The target is UmuD, a subunit of DNA polymerase V from Enterobacteriaceae.

Target sequence: MGFHIPASDYAVERLSLDSRLIPRPTSTYIMQSAETIWRVGIMKDAMLVVDSAATPVDGSIVVCQLNDELRLKRLRFSPVRCIEDLNYPDRHQMLTSETLIMGVVTYIINDARSAELDDCPVI

Starting nanobody binder, numbered sequentially along the chain: EVQVVESGGGLVQPGGSLRLSCAASGFTSPVGILAIGWYRQAPGNQHERVAIINNDGSTSYPDSVKGRFTISRDNAKNTGYLQMNSLKSEDTAVYYCATLGPDSNGYLGKYWGQGTQVTVSS

Computed backbone of the complex, before any changes:
């Protein structure tokens, strides 16, 4: 009477990036990079995993709102609290009450196929 | 689909007050709305941000409205508010609400309403 094969005998567990990359799903969101930032390995159209509840440390890549634009910056605490340009570390500005930090970038996920070969570093 | 609707605009005399509302719907991510902002544009002028409130309740205002305008939010209703006091003729503009938050796939987006007219004149 019938053939009962337990589903577990044929199941392969799905790979899930959520469980590996997103410890706090209620504070984590995705941004897409509008530009390539070579110094930190961000390609155009990269998926940036951002945690709004993460506490930044010195050198964290943060999302901040500047002049009504969302920008990626590096947060520094020493010698003064400032945000640095990711491409040009000598370019920085002081944090003010108008500077809103929206979260810490925890993962950079580049799509190896998103931008044709021209967006990749020359081999 | 995320929708944003402003209300509460109208005609008011100088020195008067208005309260604008920004009702957002369609935010299904557990993250919710990260920020709500109010912007304005008068004919012939550039857009100007007049208030923003973050998820943690922190706020920001330009000097042109600081002390007169107050932004607030009710997260249970997905609604933002702009209380505008001591209104001046230069506050006459179309006021737009923008909401910042992830869509159902977790991608951050900025969503705009169609605007509400505020007119300050005697």
């Amino acid at each position: 009477m019938g053939f009962h094969i337990p589903a577990s005998d044929y199941a392969v567990e799905r790979l899930s990036l959520d469980s590996r990359l997103i410890p706090r799903p209620t504070s984590t969101y995705i941004m897409q990079s509008a530009e390539t930032i070579w110094r930190v390995g961000i390609m155009k159209d990269a998926m940036l995993v951002v945690d709004s509840a993460a506490t930044p440390v010195d050198g964290s890549i943060v999302v901040c709102q500047l002049n009504d634009e969302l920008r990626l910056k590096r947060l520094r605490f020493s010698p003064v609290r400032c945000i640095e340009d990711l491409n040009y570390p000598d370019r920085h500005q002081m944090l003010t009450s108008e500077t809103l930090i929206m979260g810490v970038v925890t993962y950079i996920i580049n799509d190896a196929r998103s931008a044709e070969l021209d967006d990749c570093p020359v081999i | 689909e995320v929708q944003v609707v402003e209300s509460g605009g109208g005609l008011v005399q100088p020195g008067g007050s208005l309260r604008l509302s920004c009702a957002a719907s369609g935010f299904t991510s557990p993250v919710g709305i990260l920020a709500i902002g109010w912007y304005r544009q008068a004919p012939g002028n550039q857009h100007e941000r007049v208030a923003i409130i973050n998820n943690d309740g922190s706020t920001s205002y330009p000097d042109s409205v600081k002390g007169r305008f107050t932004i607030s939010r009710d997260n249970a209703k997905n609604t933002g508010y702009l209380q505008m006091n001591s209104l001046k003729s230069e506050d006459t503009a179309v006021y737009y609400c923008a909401t910042l938050g992830p869509d159902s796939n977790g991608y951050l987006g900025k969503y705009w309403g169609q605007g509400t007219q505020v007119t300050v004149s005697s």

Every structure and outcome here is a model's prediction rather than an experimental result.

## Round 1

With the starting nanobody as the template, what do N105M and L108K in CDR3 do?

Prediction: Predicted affinity falls sharply, and the template stays. Binder L108 rests against target Y29 and M31 and shares a backbone hydrogen bond with target I30, which binder N105 only grazes. The variant cannot be placed reliably. A charged lysine plausibly suits this nonpolar patch poorly, though the two edits are not tested separately.

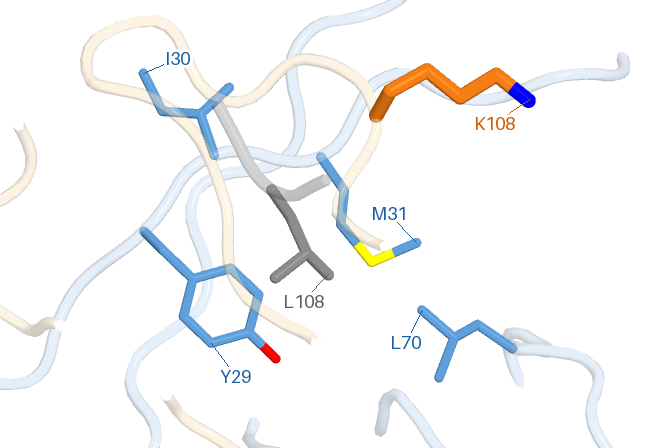
L108K laid onto the template's pose near target Y29, I30 and M31, with the old side chain gray, the new one orange and target residues blue. In every panel, a dashed line is a polar contact in that particular model; the text counts only contacts that most of the models share.

## Round 2

How does the template respond to V31L in CDR1 and I52T in CDR2?

Prediction: The pair is expected to hurt and is dropped. Binder V31 lies against target T26, S27 and T28, while binder I52 brushes target Q65 and L100. Leucine may be too long, or threonine too small and polar, but there is no dependable model of the complex to decide.

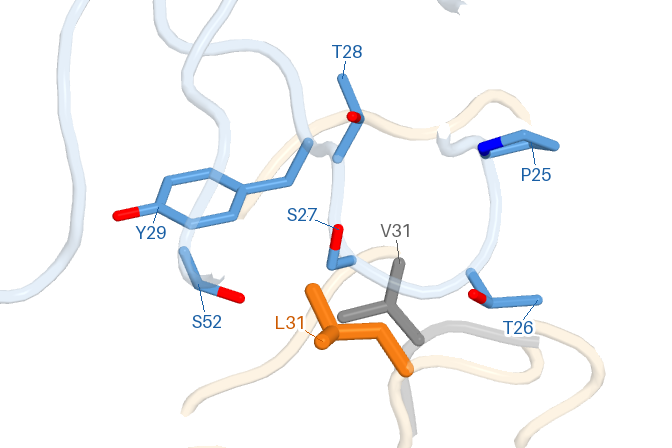
V31L beside target T26, S27 and T28.

## Round 3

What follows from S60N in CDR2 together with L108W in CDR3?

Prediction: The predicted effect is strongly negative, so neither edit is kept. In the template, binder S60 hydrogen-bonds to target E98; the variant's contacts are uncertain. Tryptophan keeps position 108 hydrophobic but is much bulkier, suggesting that fit against target Y29 and M31 may matter as well as polarity.

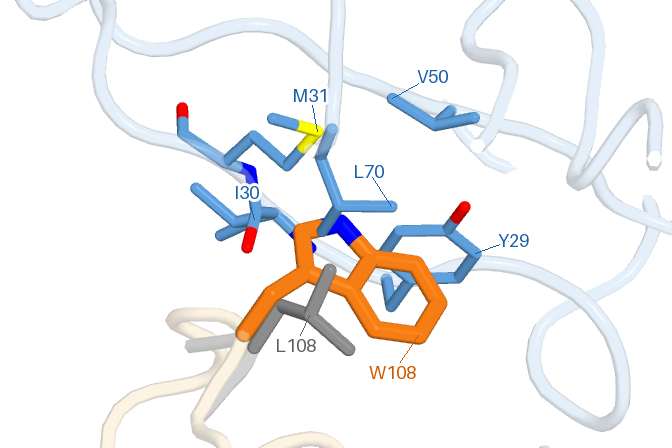
L108W laid onto the template's pose near target Y29, M31 and L70.

## Round 4

Do V31W in CDR1 and G106M in CDR3 help or hurt?

Prediction: They are expected to hurt, leaving the template unchanged. Binder G106 pairs its backbone with that of target I30, a bond that needs no side chain. Both edits add bulk, and tryptophan may crowd target T26 to T28, although no trustworthy pose emerges to show it.

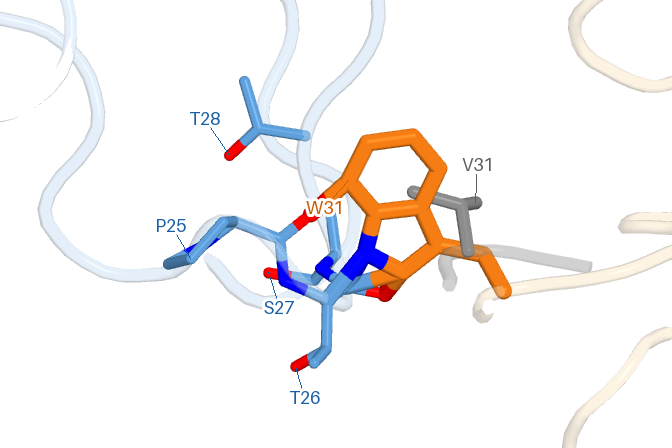
V31W beside target P25, T26, S27 and T28.

## Round 5

What happens when S60F in CDR2 joins G106Y and Y107L in CDR3?

Prediction: Predicted affinity holds about level, and the template stays. Binder Y106 keeps the backbone bond to target I30 and adds packing against target I22, P25 and I30. Binder L107 touches target I30 as the tyrosine does.

Binder F60, however, cannot make serine's hydrogen bond to target E98. In the binder's framework, R49 loses its salt bridge to target D68 while gaining contact with target N67. The gains and losses may cancel.

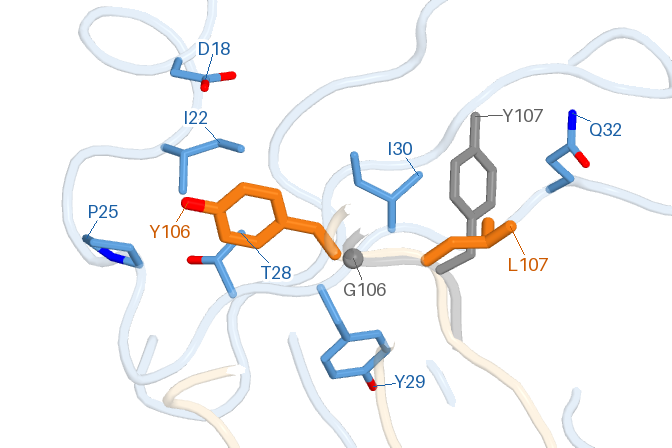
G106Y and Y107L near target I22, P25 and I30.

## Round 6

Where do P30H in CDR1 and S60N in CDR2 take the design?

Prediction: Predicted affinity falls, and both edits are discarded. Binder P30 sits against target T26, and its ring may steady CDR1. Histidine would remove that restraint, while asparagine could disturb the hydrogen bond from binder S60 to target E98. With the variant's placement uncertain, both explanations remain tentative.

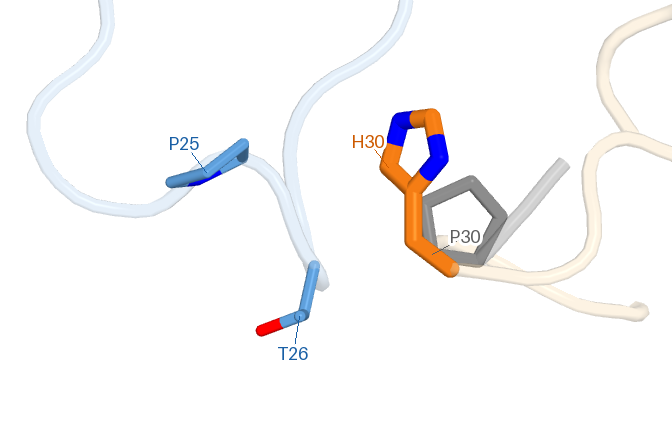
P30H beside target P25 and T26.

## Round 7

What is the effect of S58N in CDR2 and Y107W in CDR3?

Prediction: The predicted effect is positive, and this variant becomes the template. Where binder Y107 packs only against target I30, W107 spreads across target I30, M31, Q32 and M47. Binder position 58 merely skims target L100 before and after, so the broader aromatic ring is the likelier contributor, though it is not tested alone. Elsewhere, binder I52 settles against target Q65, and binder R49 loses its salt bridge to target D68.

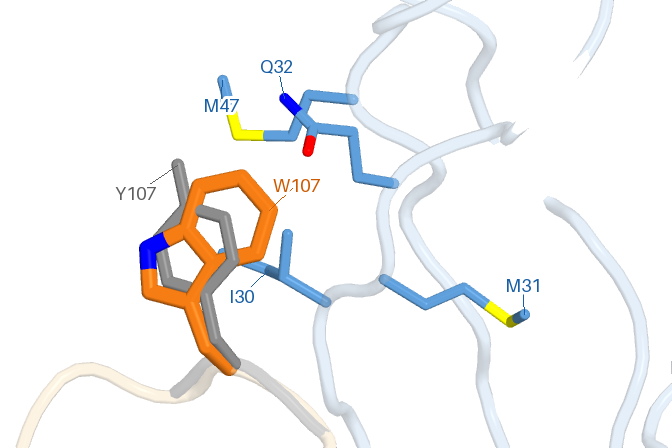
Y107W beside target I30, M31, Q32 and M47.

## Round 8

How do A35L in CDR1 and T59S in CDR2 fare on this template?

Prediction: Predicted affinity rises, and both edits carry forward. Binder A35 hardly reaches target M102, whereas the longer L35 lies against both M102 and Q65 of the target, plausibly filling spare room with nonpolar surface. Binder S59 remains peripheral, brushing target S97 and now target L100. The salt bridge from binder R49 to target D68 returns, while the binder's framework Y39 stops packing against that aspartate.

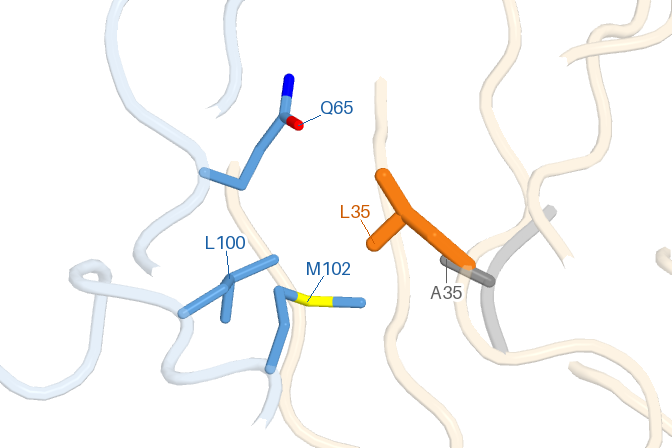
A35L near target Q65, L100 and M102.

## Round 9

What comes of one edit in each CDR: P30N, N55E and W107V?

Prediction: The combination is expected to hurt badly and is set aside. Binder V107 retains target I30 but gives up target M31, Q32 and M47. Binder N30 only grazes target P25 and T26, losing proline's closer fit, and binder position 55 stays barely within reach of target S52. The lost packing probably outweighs a new contact from binder L34 to target M102 and a hydrogen bond from binder Y39 to target D68.

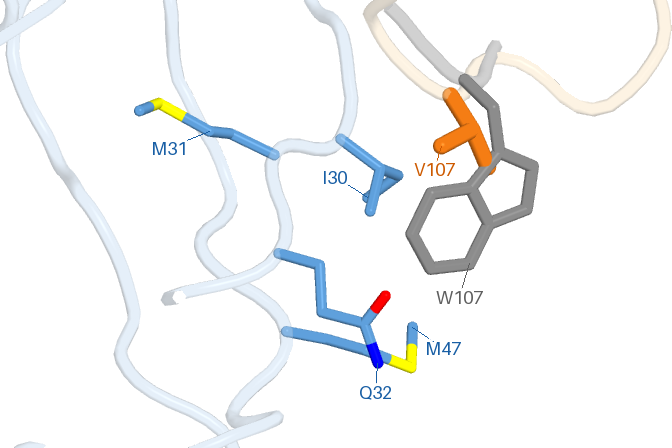
W107V beside target I30, M31, Q32 and M47.

## Round 10

L35V, I52L and L100V exchange aliphatic side chains across the binder's three CDRs. What is the result?

Prediction: Predicted affinity falls steeply, so the template stands. Binder V35 touches target L100 and M102, and binder L52 keeps target L100, but both positions lose target Q65. Binder position 100 shifts from target L70 to M102, and binder R49 loses its salt bridge to target D68.

Binder L34 and L108 gain contacts with target M102 and L70 respectively, apparently too little compensation. Length and branching seem to matter here even when the chemistry stays similar.

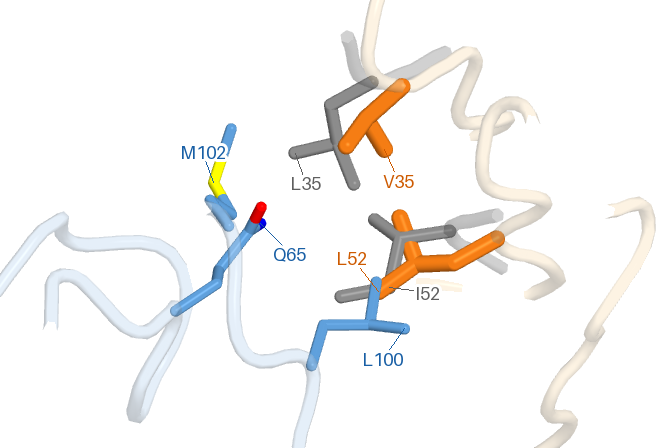
L35V and I52L near target Q65, L100 and M102.

## Round 11

What do N54T and S60H in CDR2 do alongside L100R in CDR3?

Prediction: They are expected to help, and all three enter the template. Binder R100 keeps leucine's contact with target L70, adds target M102, and hydrogen-bonds to target Q65 and the backbone of target D68. Arginine seems suited to this mixed surface because it combines a long hydrocarbon stem with a tip that donates hydrogen bonds.

Binder H60 trades contact with target E98 for packing against target S97 and L100, plus a hydrogen bond to the S97 backbone. Binder T54 loses asparagine's contact with target M102, which binder L34 now touches, and binder Y39 both packs against and hydrogen-bonds to target D68. No single edit can take the credit.

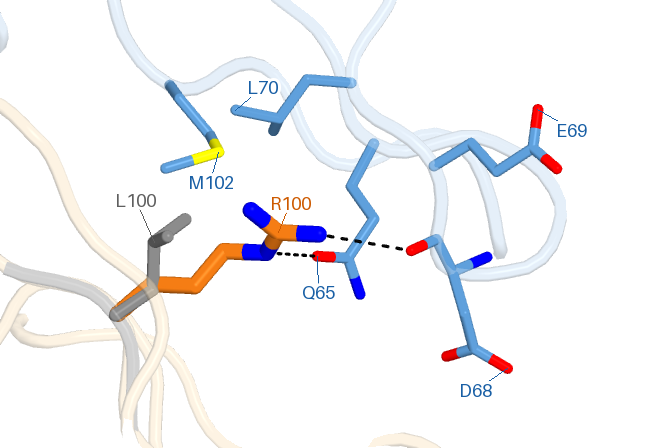
Binder L100R near target Q65, D68, L70 and M102.

## Round 12

How does the design respond to V31N in CDR1 with P102Y and W107M in CDR3?

Prediction: The predicted effect is strongly negative, and the template is retained. Three packing residues change at once: binder V31 against target S27 and T28, binder P102 against target Y29, and binder W107 across its broad patch. Losing proline's rigidity or tryptophan's flat face could be costly, but the variant has no reliable pose to inspect.

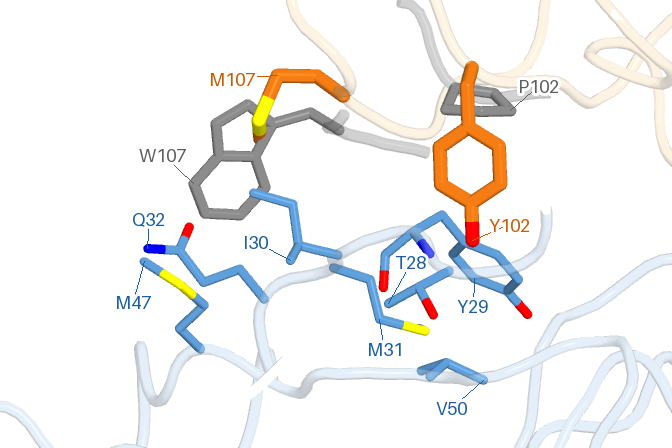
W107M and P102Y laid onto the template's pose near target Y29, I30, Q32 and M47.

## Round 13

What if CDR1 receives both P30E and L34D?

Prediction: Predicted affinity falls a long way, and neither edit stays. Binder P30 contacts target T26, and binder L34 lies against target Y29 and M102. The new contacts cannot be assigned with confidence, but burying aspartate against those largely nonpolar side chains would probably strip water from its charge with little in return.

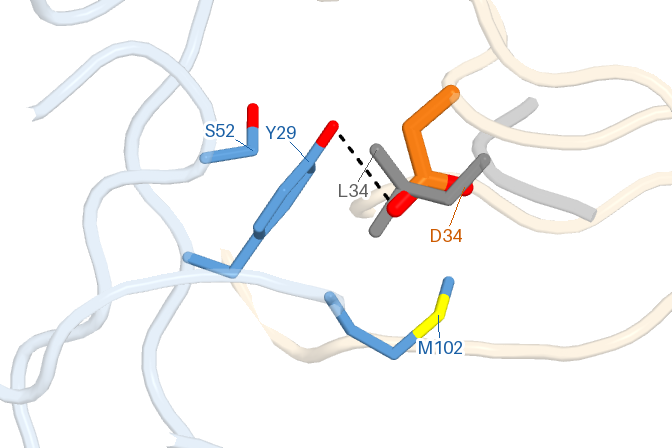
L34D near target Y29, S52 and M102.

## Round 14

Does V31N in CDR1 help or hurt when paired with H60T in CDR2?

Prediction: The pair is expected to hurt and is not carried forward. Binder N31 leaves target S27 and T28 and only skims target T26. Binder T60 still touches target S97 but lacks histidine's hydrogen bond to that backbone and its contact with target L100, perhaps for want of reach. Either edit could explain the decline.

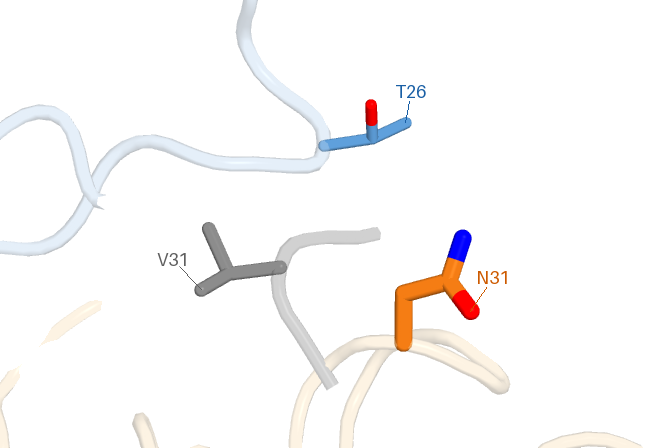
V31N near target T26, with the template laid onto the variant's pose.

## Round 15

What follows from V31Y in CDR1 with G106L and L108F in CDR3?

Prediction: A large negative effect is predicted, so the template stays. Binder Y31 has only a faint contact with target T26 in place of valine's packing, and binder W107 loses target Q32.

Yet both edited CDR3 positions keep their backbone bonds to target I30. Binder L106 adds packing there, binder F108 adds target L70 and M102, and binder L34 gains target S52. The contacts do not readily explain so large a fall.

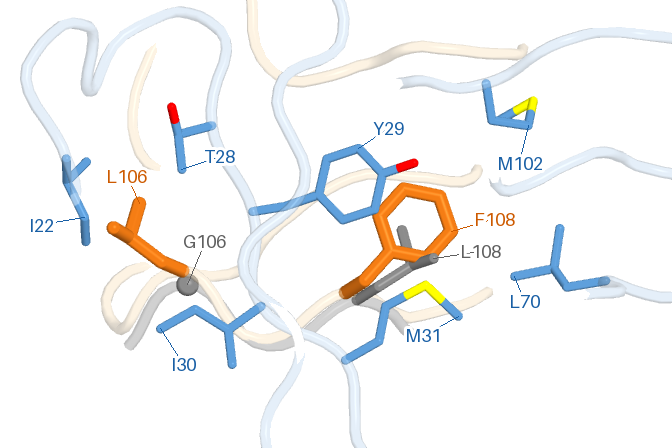
L108F and G106L near target Y29, I30, M31, L70 and M102.

## Round 16

How does phenylalanine fare in CDR1 and CDR3, through V31F and W107F?

Prediction: Predicted affinity falls, and the edits are dropped. Binder F31 keeps target S27 and trades target T28 for T26, Y29 and S52. Binder F107 holds target I30 and M47 but loses target M31 and Q32. The smaller ring at 107 may be responsible, although the wider contact at 31 need not mean a better fit.

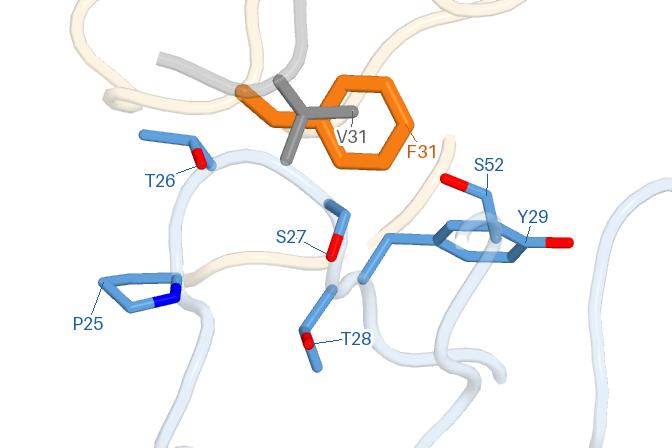
V31F near target T26, S27, T28, Y29 and S52.

## What the predictions favor

The best design is the template from round 11, carrying A35L, N54T, S58N, T59S, S60H, L100R and Y107W. Its predicted affinity is far above that of the start, and its interface is modelled with moderate confidence.

Final sequence: EVQVVESGGGLVQPGGSLRLSCAASGFTSPVGILLIGWYRQAPGNQHERVAIITNDGNSHYPDSVKGRFTISRDNAKNTGYLQMNSLKSEDTAVYYCATRGPDSNGWLGKYWGQGTQVTVSS

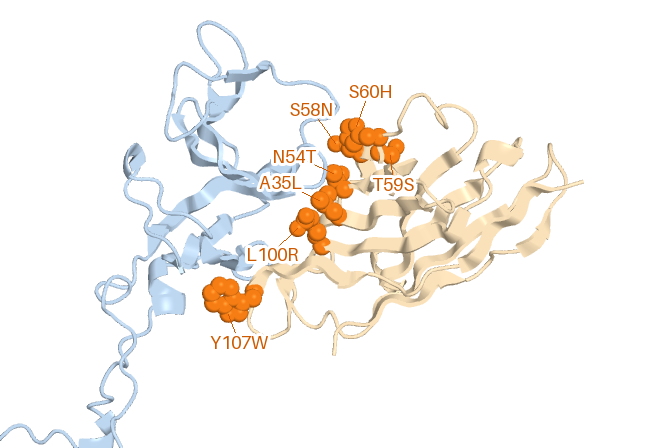
The final complex, with the target pale blue, the binder pale orange and side chains that differ from the start shown as orange spheres.

Because edits always come in groups, preferences at single positions are inferences. The predictions favor a CDR3 whose backbone pairs with the target strand at I30 through binder positions 106 and 108. Around those bonds, they favor a broad tryptophan at 107, leucine at 108 against target Y29 and M31, and proline at 102.

Near target Q65 and M102, they favor binder leucines at 34 and 35 and an arginine at 100 that both packs and donates hydrogen bonds, with binder I52 against target L100. Binder H60 reaches the backbone of target S97, while the binder's framework Y39 and R49 engage target D68, with R49 also bridging to target E98. Compact binder P30 and V31 suit target T26 to T28.

The combinations that lower predicted affinity suggest what to avoid in the binder: larger or polar residues at 31, acidic residues at 30 and 34, shorter side chains at 35 or 107, and charge or aromatic bulk at 108.